# A nanobody against a Lactococcus DUF5648 protein

A tyrosine sits near the start of a helix on this target, with two loops of the starting nanobody resting against it. Beside the helix, a set of strands and another tyrosine on a loop complete the site. The target is a DUF5648 domain-containing protein from Lactococcus lactis, possibly just one domain of it. Every structure and binding change here is a computational prediction, not an observation.

Target sequence: MKIKTLVLATASVLAVGTVASINQTKASADSSMPVYRLYNNNTGEHFYTKNDYERTNLINAGWNYEGIGWYGFSSGAPVYRVYNPNARGGDHYYTKSKYEAQSLVSKGWRWDNNGAAAFYSAGNTNLYVAYNPNAQSGSHNYTANSFEQNSLLNAGWKYGSVAFSVAKAGTPSGTEMRPMTGNYWQY

Starting nanobody, 124 residues: QVKLEESGGGLVQAGGSLRLSCAASERIRSIHGMAWFRQAPGAEREFVAVIYFFTGVTYYADSVKGRFTISRDNAKVTVYLQMNNLKREDTAVYFCAVALGSLDPEDLEDADYWGQGTQVTVSS

The two are predicted to dock like this:
């Protein structure tokens, strides 16, 4: 979706003998930036981050690190993470829209990272989202794995749209599901 | 494939009201957001309003806040734009747009499908 923007940013980075002072604030690296996937066994929520400190902190807090969810770009369309403190156990949502994020903040959500991007959307690989209307936490799941996405939809998760674009699917663990009482899946 | 059908445009006196409709023909569950844009003669296409399907939140351009309301039919793949207290400046072709992925209204490339447009003309 945002291929033009990413290609231009990548090309700009390559032109640099005096680079250190030029346009490096969002990193202009290629398409190999891992976005890590973590899972909270207590809430059923998946969490996604490119930030190594955030990954380490969550592991230390007892989250299961499932590996690389997908490979993204070091720049591109920012994807913001917003947090609903009023969901039982908390719940995170990801959007490219500052307007959606701002509207959610006005309704009591918090904008993570002081409004900085959690990761970037660019490239030609679909990142799917599915929604569980019965979840109190982990209401949205994001995956580039079409078998995982189809399993969620077959288990009764809703929507199934493409949320973002990424460079390449990762191979995270924990993509299998088990039925819950009442015909709803959890990980 | 999503097909969009807009309706409800027309000629209206300043201060009047119109209700635009946009029906998406395909699975609503694959739609992330639906938005209205408008384009006056000789101008660039500009954002009017958006509704995000996952969160239910809405957002409006400053020029229409308090006068326009975007809503959806929860049972159907239809989105509405209620336009009240219309002004001459609201004269434009109004386009419905659908995003299958996360939609930034400032990036027109985020919209995956566009309607043909419906003319709204506000007379003095």
């Amino acid at each position: 979706m945002k291929i033009k923007t990413l290609v231009l940013a990548t090309a700009s980075v390559l032109a640099v003998g005096t680079v250190a002072s030029i346009n490096q604030t969002k990193a202009s690296a290629d398409s190999s930036m891992p976005v890590y996937r973590l899972y909270n066994n207590n809430t059923g929520e998946h969490f996604y981050t490119k930030n190594d400190y955030e990954r380490t902190n969550l592991i230390n807090a007892g989250w299961n690190y499932e590996g690389i969810g997908w490979y993204g770009f070091s720049s591109g369309a920012p994807v913001y993470r917003v947090y609903n403190p009023n969901a039982r156990g908390g719940d995170h949502y990801y959007t490219k829209s500052k307007y959606e994020a701002q509207s959610l903040v006005s309704k009591g959500w918090r904008w993570d990272n002081n409004g900085a991007a959690a990761f970037y959307s660019a490239g030609n690989t679909n990142l799917y989202v599915a929604y569980n209307p019965n979840a109190q936490s982990g209401s949205h799941n994001y995956t580039a794995n079409s078998f995982e996405q189809n399993s969620l939809l077959n288990a009764g998760w809703k929507y199934g749209s493409v949320a973002f674009s990424v460079a390449k699917a990762g191979t995270p663990s924990g993509t299998e599901m088990r039925p819950m009482t009442g015909n709803y899946w959890q990980y | 494939q999503v097909k969009l059908e807009e309706s409800g445009g027309g000629l209206v006196q300043a201060g009047g009201s119109l209700r635009l409709s946009c029906a998406a023909s395909e699975r609503i569950r694959s739609i992330h957001g639906m938005a209205w844009f408008r384009q006056a003669p000789g101008a660039e296409r500009e954002f009017v309003a958006v509704i995000y399907f996952f969160t239910g939140v809405t957002y409006y351009a400053d020029s229409v806040k308090g006068r326009f309301t975007i809503s959806r039919d929860n049972a159907k793949v239809t989105v509405y734009l209620q336009m009240n207290n219309l002004k001459r400046e609201d004269t434009a072709v109004y386009f419905c747009a659908v995003a299958l992925g996360s939609l930034d209204p400032e990036d027109l490339e985020d919209a995956d499908y566009w309607g043909q447009g419906t003319q709204v003309t506000v007379s003095s």

Numbering runs sequentially along each chain, without an antibody scheme. The helix tyrosine is the target's Y99. The binder's CDR1 lies against the strand carrying S161 and A163, CDR2 spans the strands and helix, and CDR3 reaches Y99. Substitutions always refer to the binder, and each variant is built on and compared with the baseline, the best design so far.

## CDR1 and the flanks of CDR3

D110E lengthens an acidic CDR3 residue that has no steady contact with the target. With it in place, the binder is predicted to bind about the same. The glutamate finds no lasting partner either, which probably explains the indifference. The baseline keeps D110.

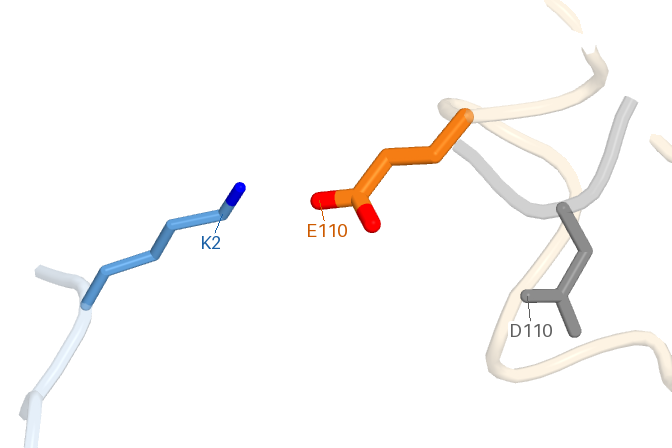
D110E with the old binder laid onto the new pose, showing the old side chain in gray, the new one in orange and the target's K2 in blue. Each close-up shows one of several predicted models, with close polar atoms joined by dashes; the description keeps to bonds found in a majority of the models.

The next variant combines R29K and H32Y in CDR1 with D112Y in CDR3. R29 grazes the target's Y159 to S161, H32 rests on A163, and D112 has no steady contact. The modelled hold is stronger, and all three substitutions enter the baseline. Y32 keeps A163 and adds a hydrogen bond to the target's Y93, while binder F54 picks up A130 and G160. K29 stays marginal and Y112 makes no steady contact. Tyrosine's longer reach at 32 is a tempting explanation, but nothing isolates it.

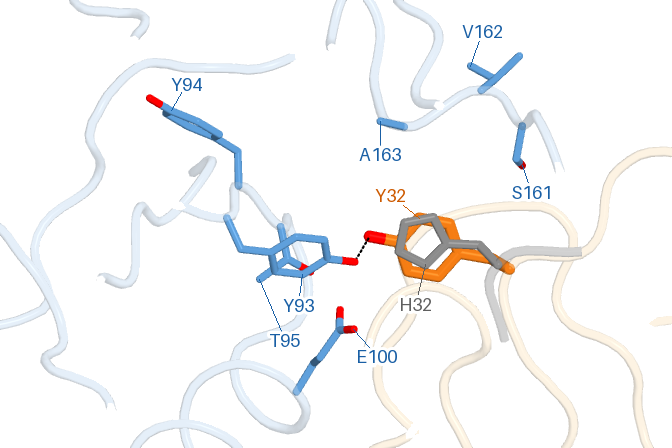
H32Y among the target's Y93, T95, E100 and A163.

L100E puts a charge on a CDR3 leucine that brushes the target's S161 and V162. The short version: likely worse binding, so L100 stays. The glutamate has no steady contact, and binder S102 loses a hydrogen bond to the target's K96 backbone. An unpartnered charge may unsettle the loop.

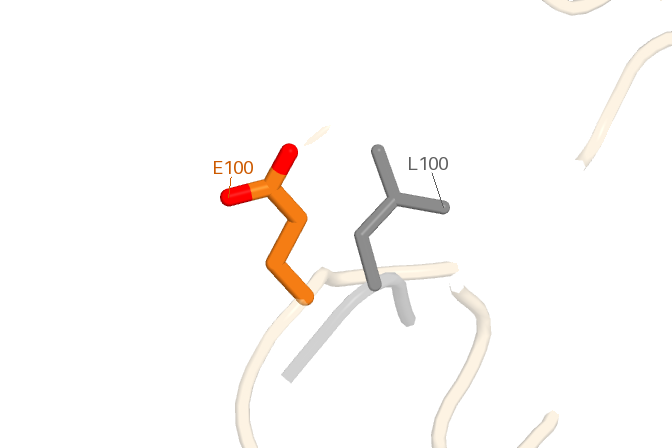
L100E, with no target residue close enough to draw.

S30H in CDR1 comes with T58V in CDR2. S30 hydrogen-bonds to the target's S161, and T58 has a backbone hydrogen bond with S103. In the prediction this looks like a step backward, and neither is kept. Both bonds fade to glancing contacts, and binder V57 loses the target's K107. Either substitution could be responsible.

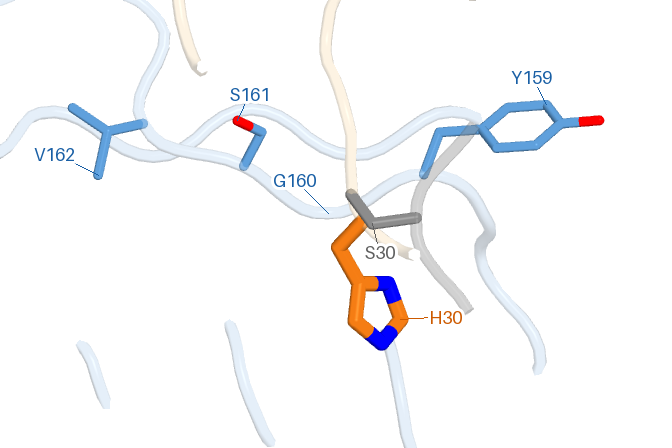
S30H beside the target's Y159, G160, S161 and V162.

S30L alone swaps that same serine, hydrogen-bonded to the target's S161, for leucine. The binder is predicted to bind far worse, and S30 stays. The variant has no reliable pose from which to read contacts. Leucine is bulkier and lacks a hydroxyl, so a small polar side chain probably suits this strand better.

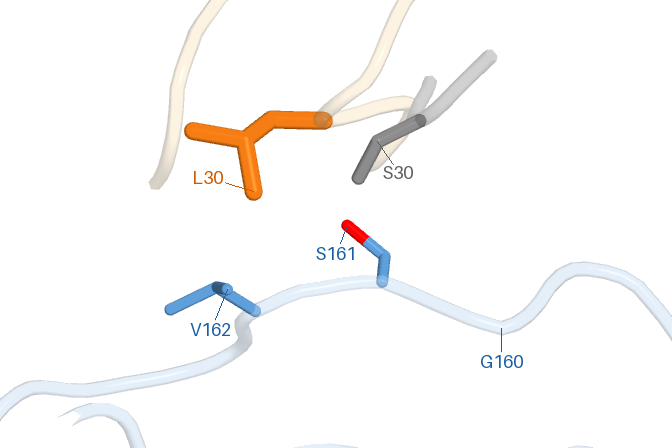
S30L next to the target's G160, S161 and V162.

## CDR2 and CDR3 around the helix

Y52H and D104F change two neighbors of the target's S97. CDR2's Y52 hydrogen-bonds to it and lies against E100. CDR3's D104 bonds to S97 and the backbone of K98 and Y99. The computed hold is far weaker, and both are dropped. No dependable pose emerges. Phenylalanine cannot replace aspartate's hydrogen bonds, and histidine is shorter than tyrosine, but their effects cannot be separated.

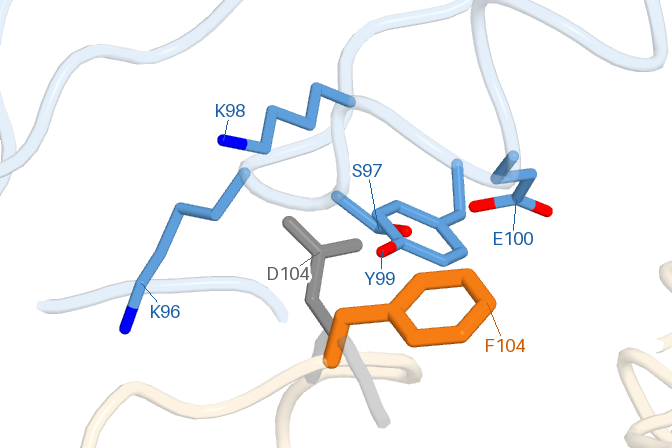
D104F laid onto the earlier design's pose, near the target's K96, S97, K98, Y99 and E100.

F54G in CDR2 arrives with L103Y in CDR3. F54 fills a broad patch including the target's Y93, V129, Y131, H140 and Y159, while L103 has a backbone hydrogen bond with S97. The upshot is likely better binding, and both join the baseline.

G54 only skims H140 and Y159, and Y103 leans on K96. Elsewhere, binder Y32 gains the target's E100, and binder F47 and Y52 gain Y99. Removing the ring may let the nanobody settle differently against the helix, or the new tyrosine may drive the gain. Either way, a residue with many contacts need not be essential.

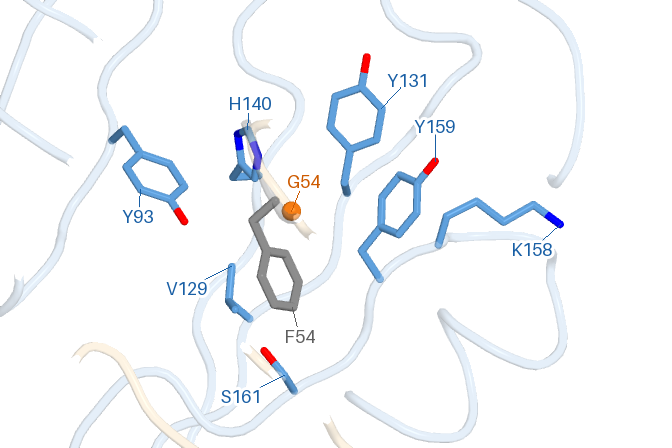
F54G facing the target's Y93, V129, Y131, H140 and Y159.

V57K replaces a CDR2 valine nestled against the target's E100, S103, L104 and K107. This one looks like a large step backward in predicted binding, so V57 remains. The variant cannot be placed with confidence. A long, charged lysine probably fits poorly against L104 and may repel K107, despite the acidic E100 nearby.

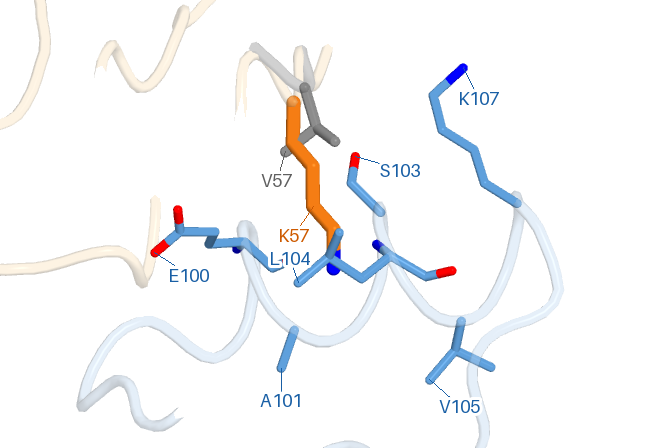
V57K laid onto the earlier design's pose, beside the target's E100, S103, L104 and K107.

F53M changes a CDR2 phenylalanine that only grazes the target's Y159. With methionine there, the binder plausibly binds better in the model, and M53 enters the baseline. It now sits properly against Y159. A flexible, nonpolar chain may follow that ring's surface more easily than a rigid phenyl group can.

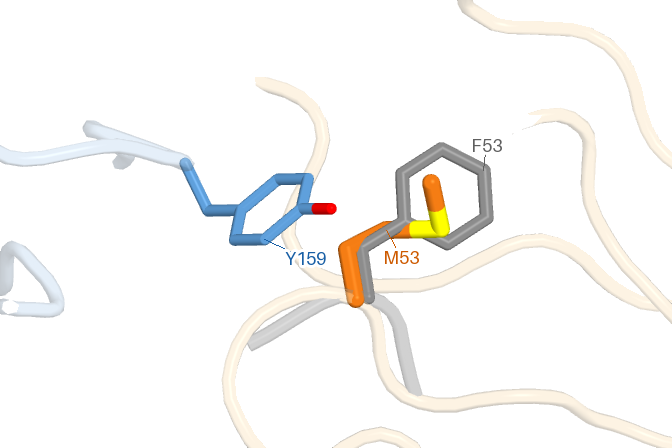
F53M beside the target's Y159.

## The strand edge and the start of the helix

S30L, L100E and D110E now come together. In this baseline, S30 touches the target's V162 and hydrogen-bonds to its backbone, L100 brushes V162, and D110 has no steady contact. The predicted hold is far weaker, and none is kept. L30 makes only faint contacts, binder E100 merely grazes V162, and E110 remains unpartnered. Binder Y32 gains S161, but D104 loses its packing against K98. The result agrees with the earlier separate tests of S30L and L100E.

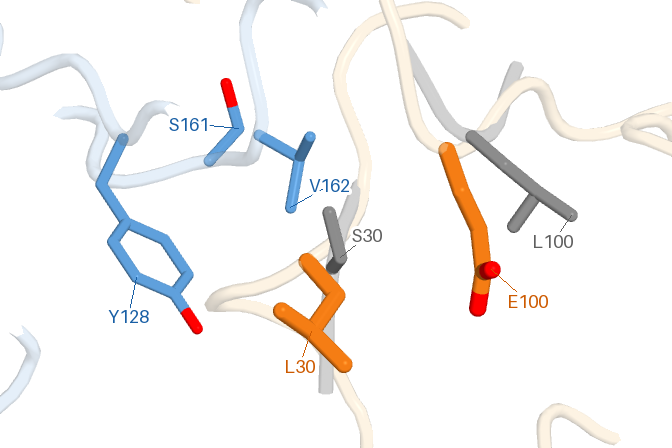
S30L and L100E with the target's Y128, S161 and V162.

D104N removes the charge from the aspartate that touches the target's S97, K98 and Y99 and hydrogen-bonds to S97 and the backbone of the other two. In short, binding is expected to be far worse, and D104 stays. Asparagine bonds to the K96 and K98 backbone but loses S97 and Y99, and binder S30 loses its bond to V162. The first turn of a helix exposes backbone NH groups and favors a negative charge. Aspartate likely caps it in a way that neither asparagine nor phenylalanine can match.

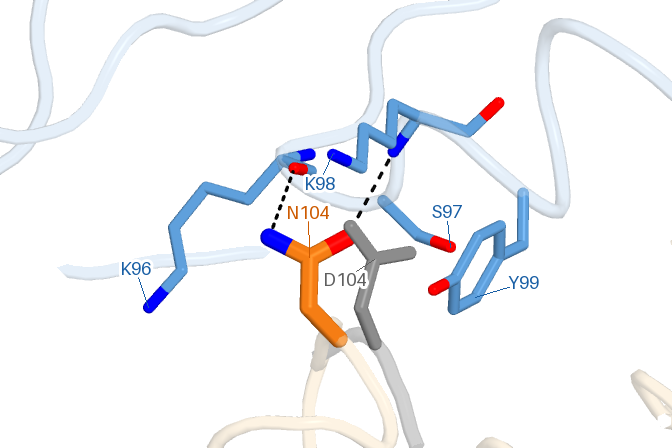
D104N at the target's K96, S97, K98 and Y99.

## The loops facing the strands

G54S is paired with Y112D. G54 now has a backbone hydrogen bond with the target's H140, while Y112 has no steady contact. The pair looks like a major setback in the prediction and is dropped. S54 bonds to H140 and touches Y131 and Y159, and D112 has no steady partner. Binder S102 gains contacts with V162 and A163, but S30 loses its V162 bond and Y32 loses its packing on E100 and A163. Gains in one place may cost the fit in another, though which substitution is responsible is unclear.

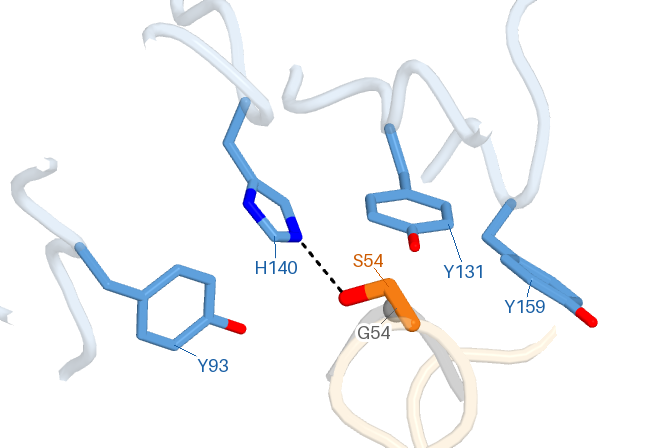
G54S among the target's Y93, Y131, H140 and Y159.

I31V trims a CDR1 residue that skims the target's S161, and D110E again changes a residue without steady contacts. With both in place, the binder plausibly binds worse in the model, so the baseline stands. V31 still skims S161 and E110 stays free. However, binder S30 shifts its backbone partner from V162 to G160, M53 loses Y159, and G54 loses its H140 bond. Since D110E was neutral on the starting design, I31V is the likelier cause, perhaps because isoleucine supports the neighboring loops.

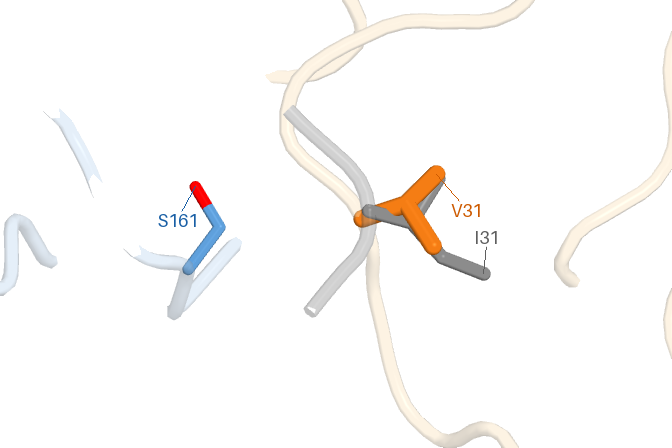
I31V near the target's S161.

S30L returns with only D110E, replacing the serine bonded to the target's V162 backbone and the unengaged aspartate. The modelled hold is far weaker, and neither carries forward. L30 lies against S161, as does binder Y32, and E110 brushes the target's K4. These contacts apparently cannot replace the serine's hydrogen bond.

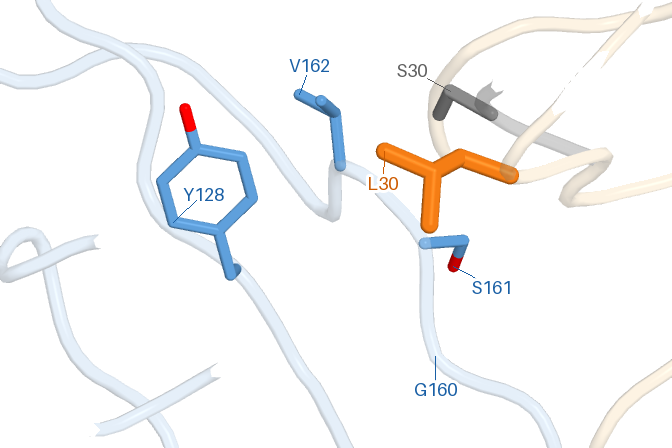
S30L alongside the target's Y128, G160, S161 and V162.

Next come I31V, L100E and Y112D. I31 grazes the target's S161, L100 grazes V162, and Y112 has no steady contact. The verdict is likely far worse binding, and all are discarded. V31 stays peripheral, D112 is unpartnered, and binder E100 makes a backbone-to-backbone bond with V162 that does not use its charge. Binder S30 and Y32 gain S161, but S102 loses T95 and its backbone pairing with S97 and A163. CDR3 seems to shift, with no single substitution clearly responsible.

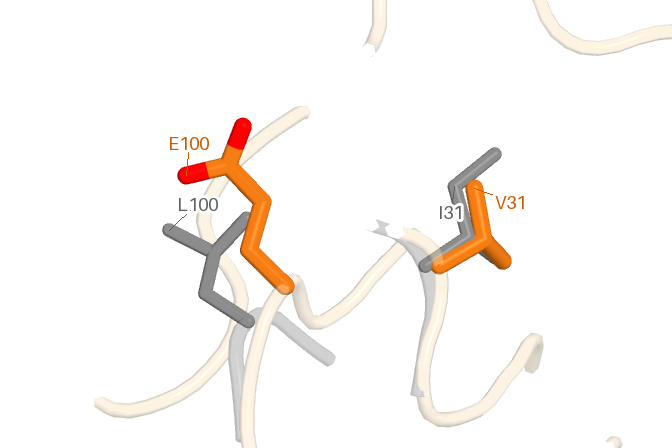
L100E and I31V, with no target residue near enough to draw.

S30L, G54S and Y112D together alter the serine bonded to the target's V162, the glycine bonded to H140, and the tyrosine without steady contacts. The prediction looks like a big step backward, and the baseline is unchanged. L30 rests on G160 and S161, S54 again meets Y131, H140 and Y159, and D112 stays free. Binder L100 and S102 gain backbone bonds with V162, but S102 loses T95 and S97, and Y32 loses V129. S30L could account for much of this, so the variant says little about its companions.

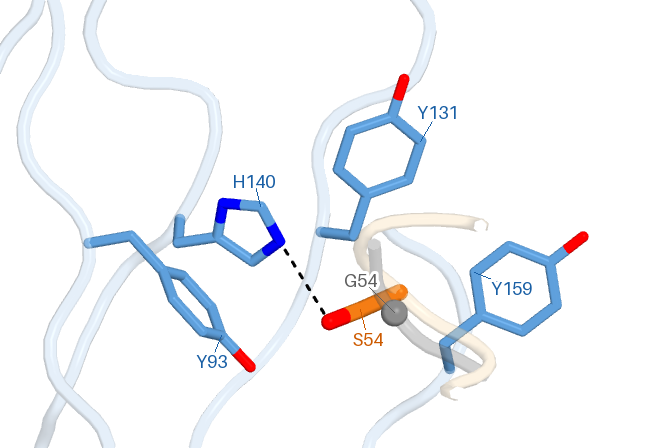
G54S with the target's Y93, Y131, H140 and Y159.

I31L, G54K and S102G touch all three CDRs. I31 skims the target's S161, and G54 bonds to H140. S102 lies against T95 and K96 and hydrogen-bonds with the backbone of K96, S97 and A163. This binder is predicted to bind far worse, and none of the substitutions is kept. There is no trustworthy pose. Lysine might crowd position 54, and glycine might loosen CDR3 while removing a hydroxyl, but neither idea is tested alone.

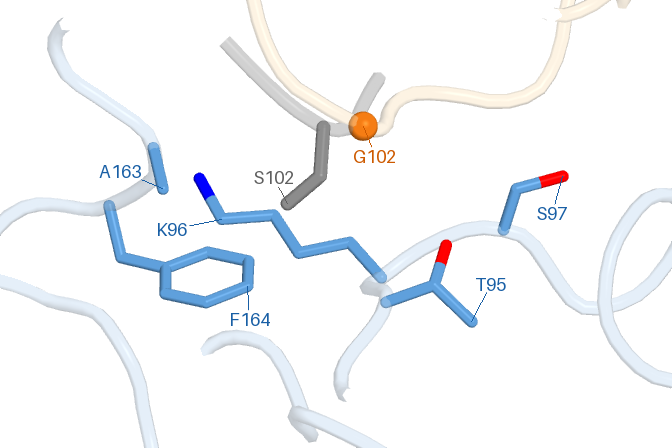
S102G near the target's T95, K96, S97, A163 and F164.

## What this target wants

The best design carries R29K, H32Y, F53M, F54G, L103Y and D112Y. It is predicted to bind far better than the start, with moderate confidence in the modelled interface.

Final sequence: QVKLEESGGGLVQAGGSLRLSCAASERIKSIYGMAWFRQAPGAEREFVAVIYMGTGVTYYADSVKGRFTISRDNAKVTVYLQMNNLKREDTAVYFCAVALGSYDPEDLEDAYYWGQGTQVTVSS

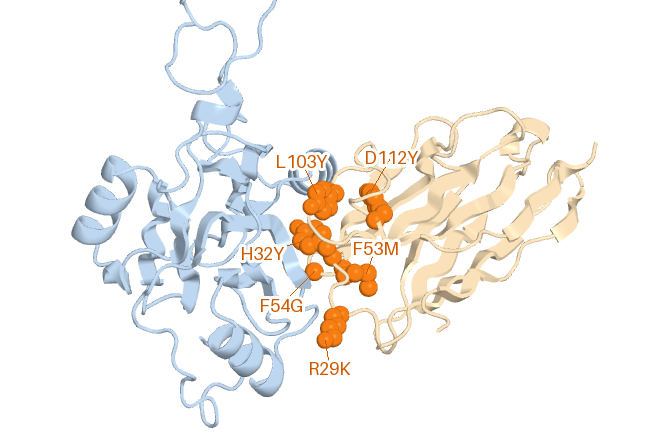
The final complex, with the target in pale blue, the binder in pale orange and side chains that differ from the start as orange spheres.

At the helix, the predictions favor an aspartate at binder position 104 to meet the target's S97 to Y99, and a compact, nonpolar valine at 57 against L104. Binder F47, Y52, Y59 and P105 surround the target's Y99, while T55 hydrogen-bonds to E100 and S102 ties CDR3 to the target's backbone. None of these supporting residues is tested alone.

Along the strands and adjoining loop, the predictions favor a small hydrogen-bonding serine at 30 and a flexible methionine at 53 against the target's Y159. Y32, which hydrogen-bonds to the target's Y93, T95 and E100, belongs to a favorable combination, as do G54, Y103, K29 and Y112, but their individual contributions are unresolved.

The predictions argue against bulk at binder position 30, lysine at 57, glutamate at 100 and loss of the charge at 104. They also suggest keeping I31, since even a residue that hardly meets the target may hold its neighbors in place.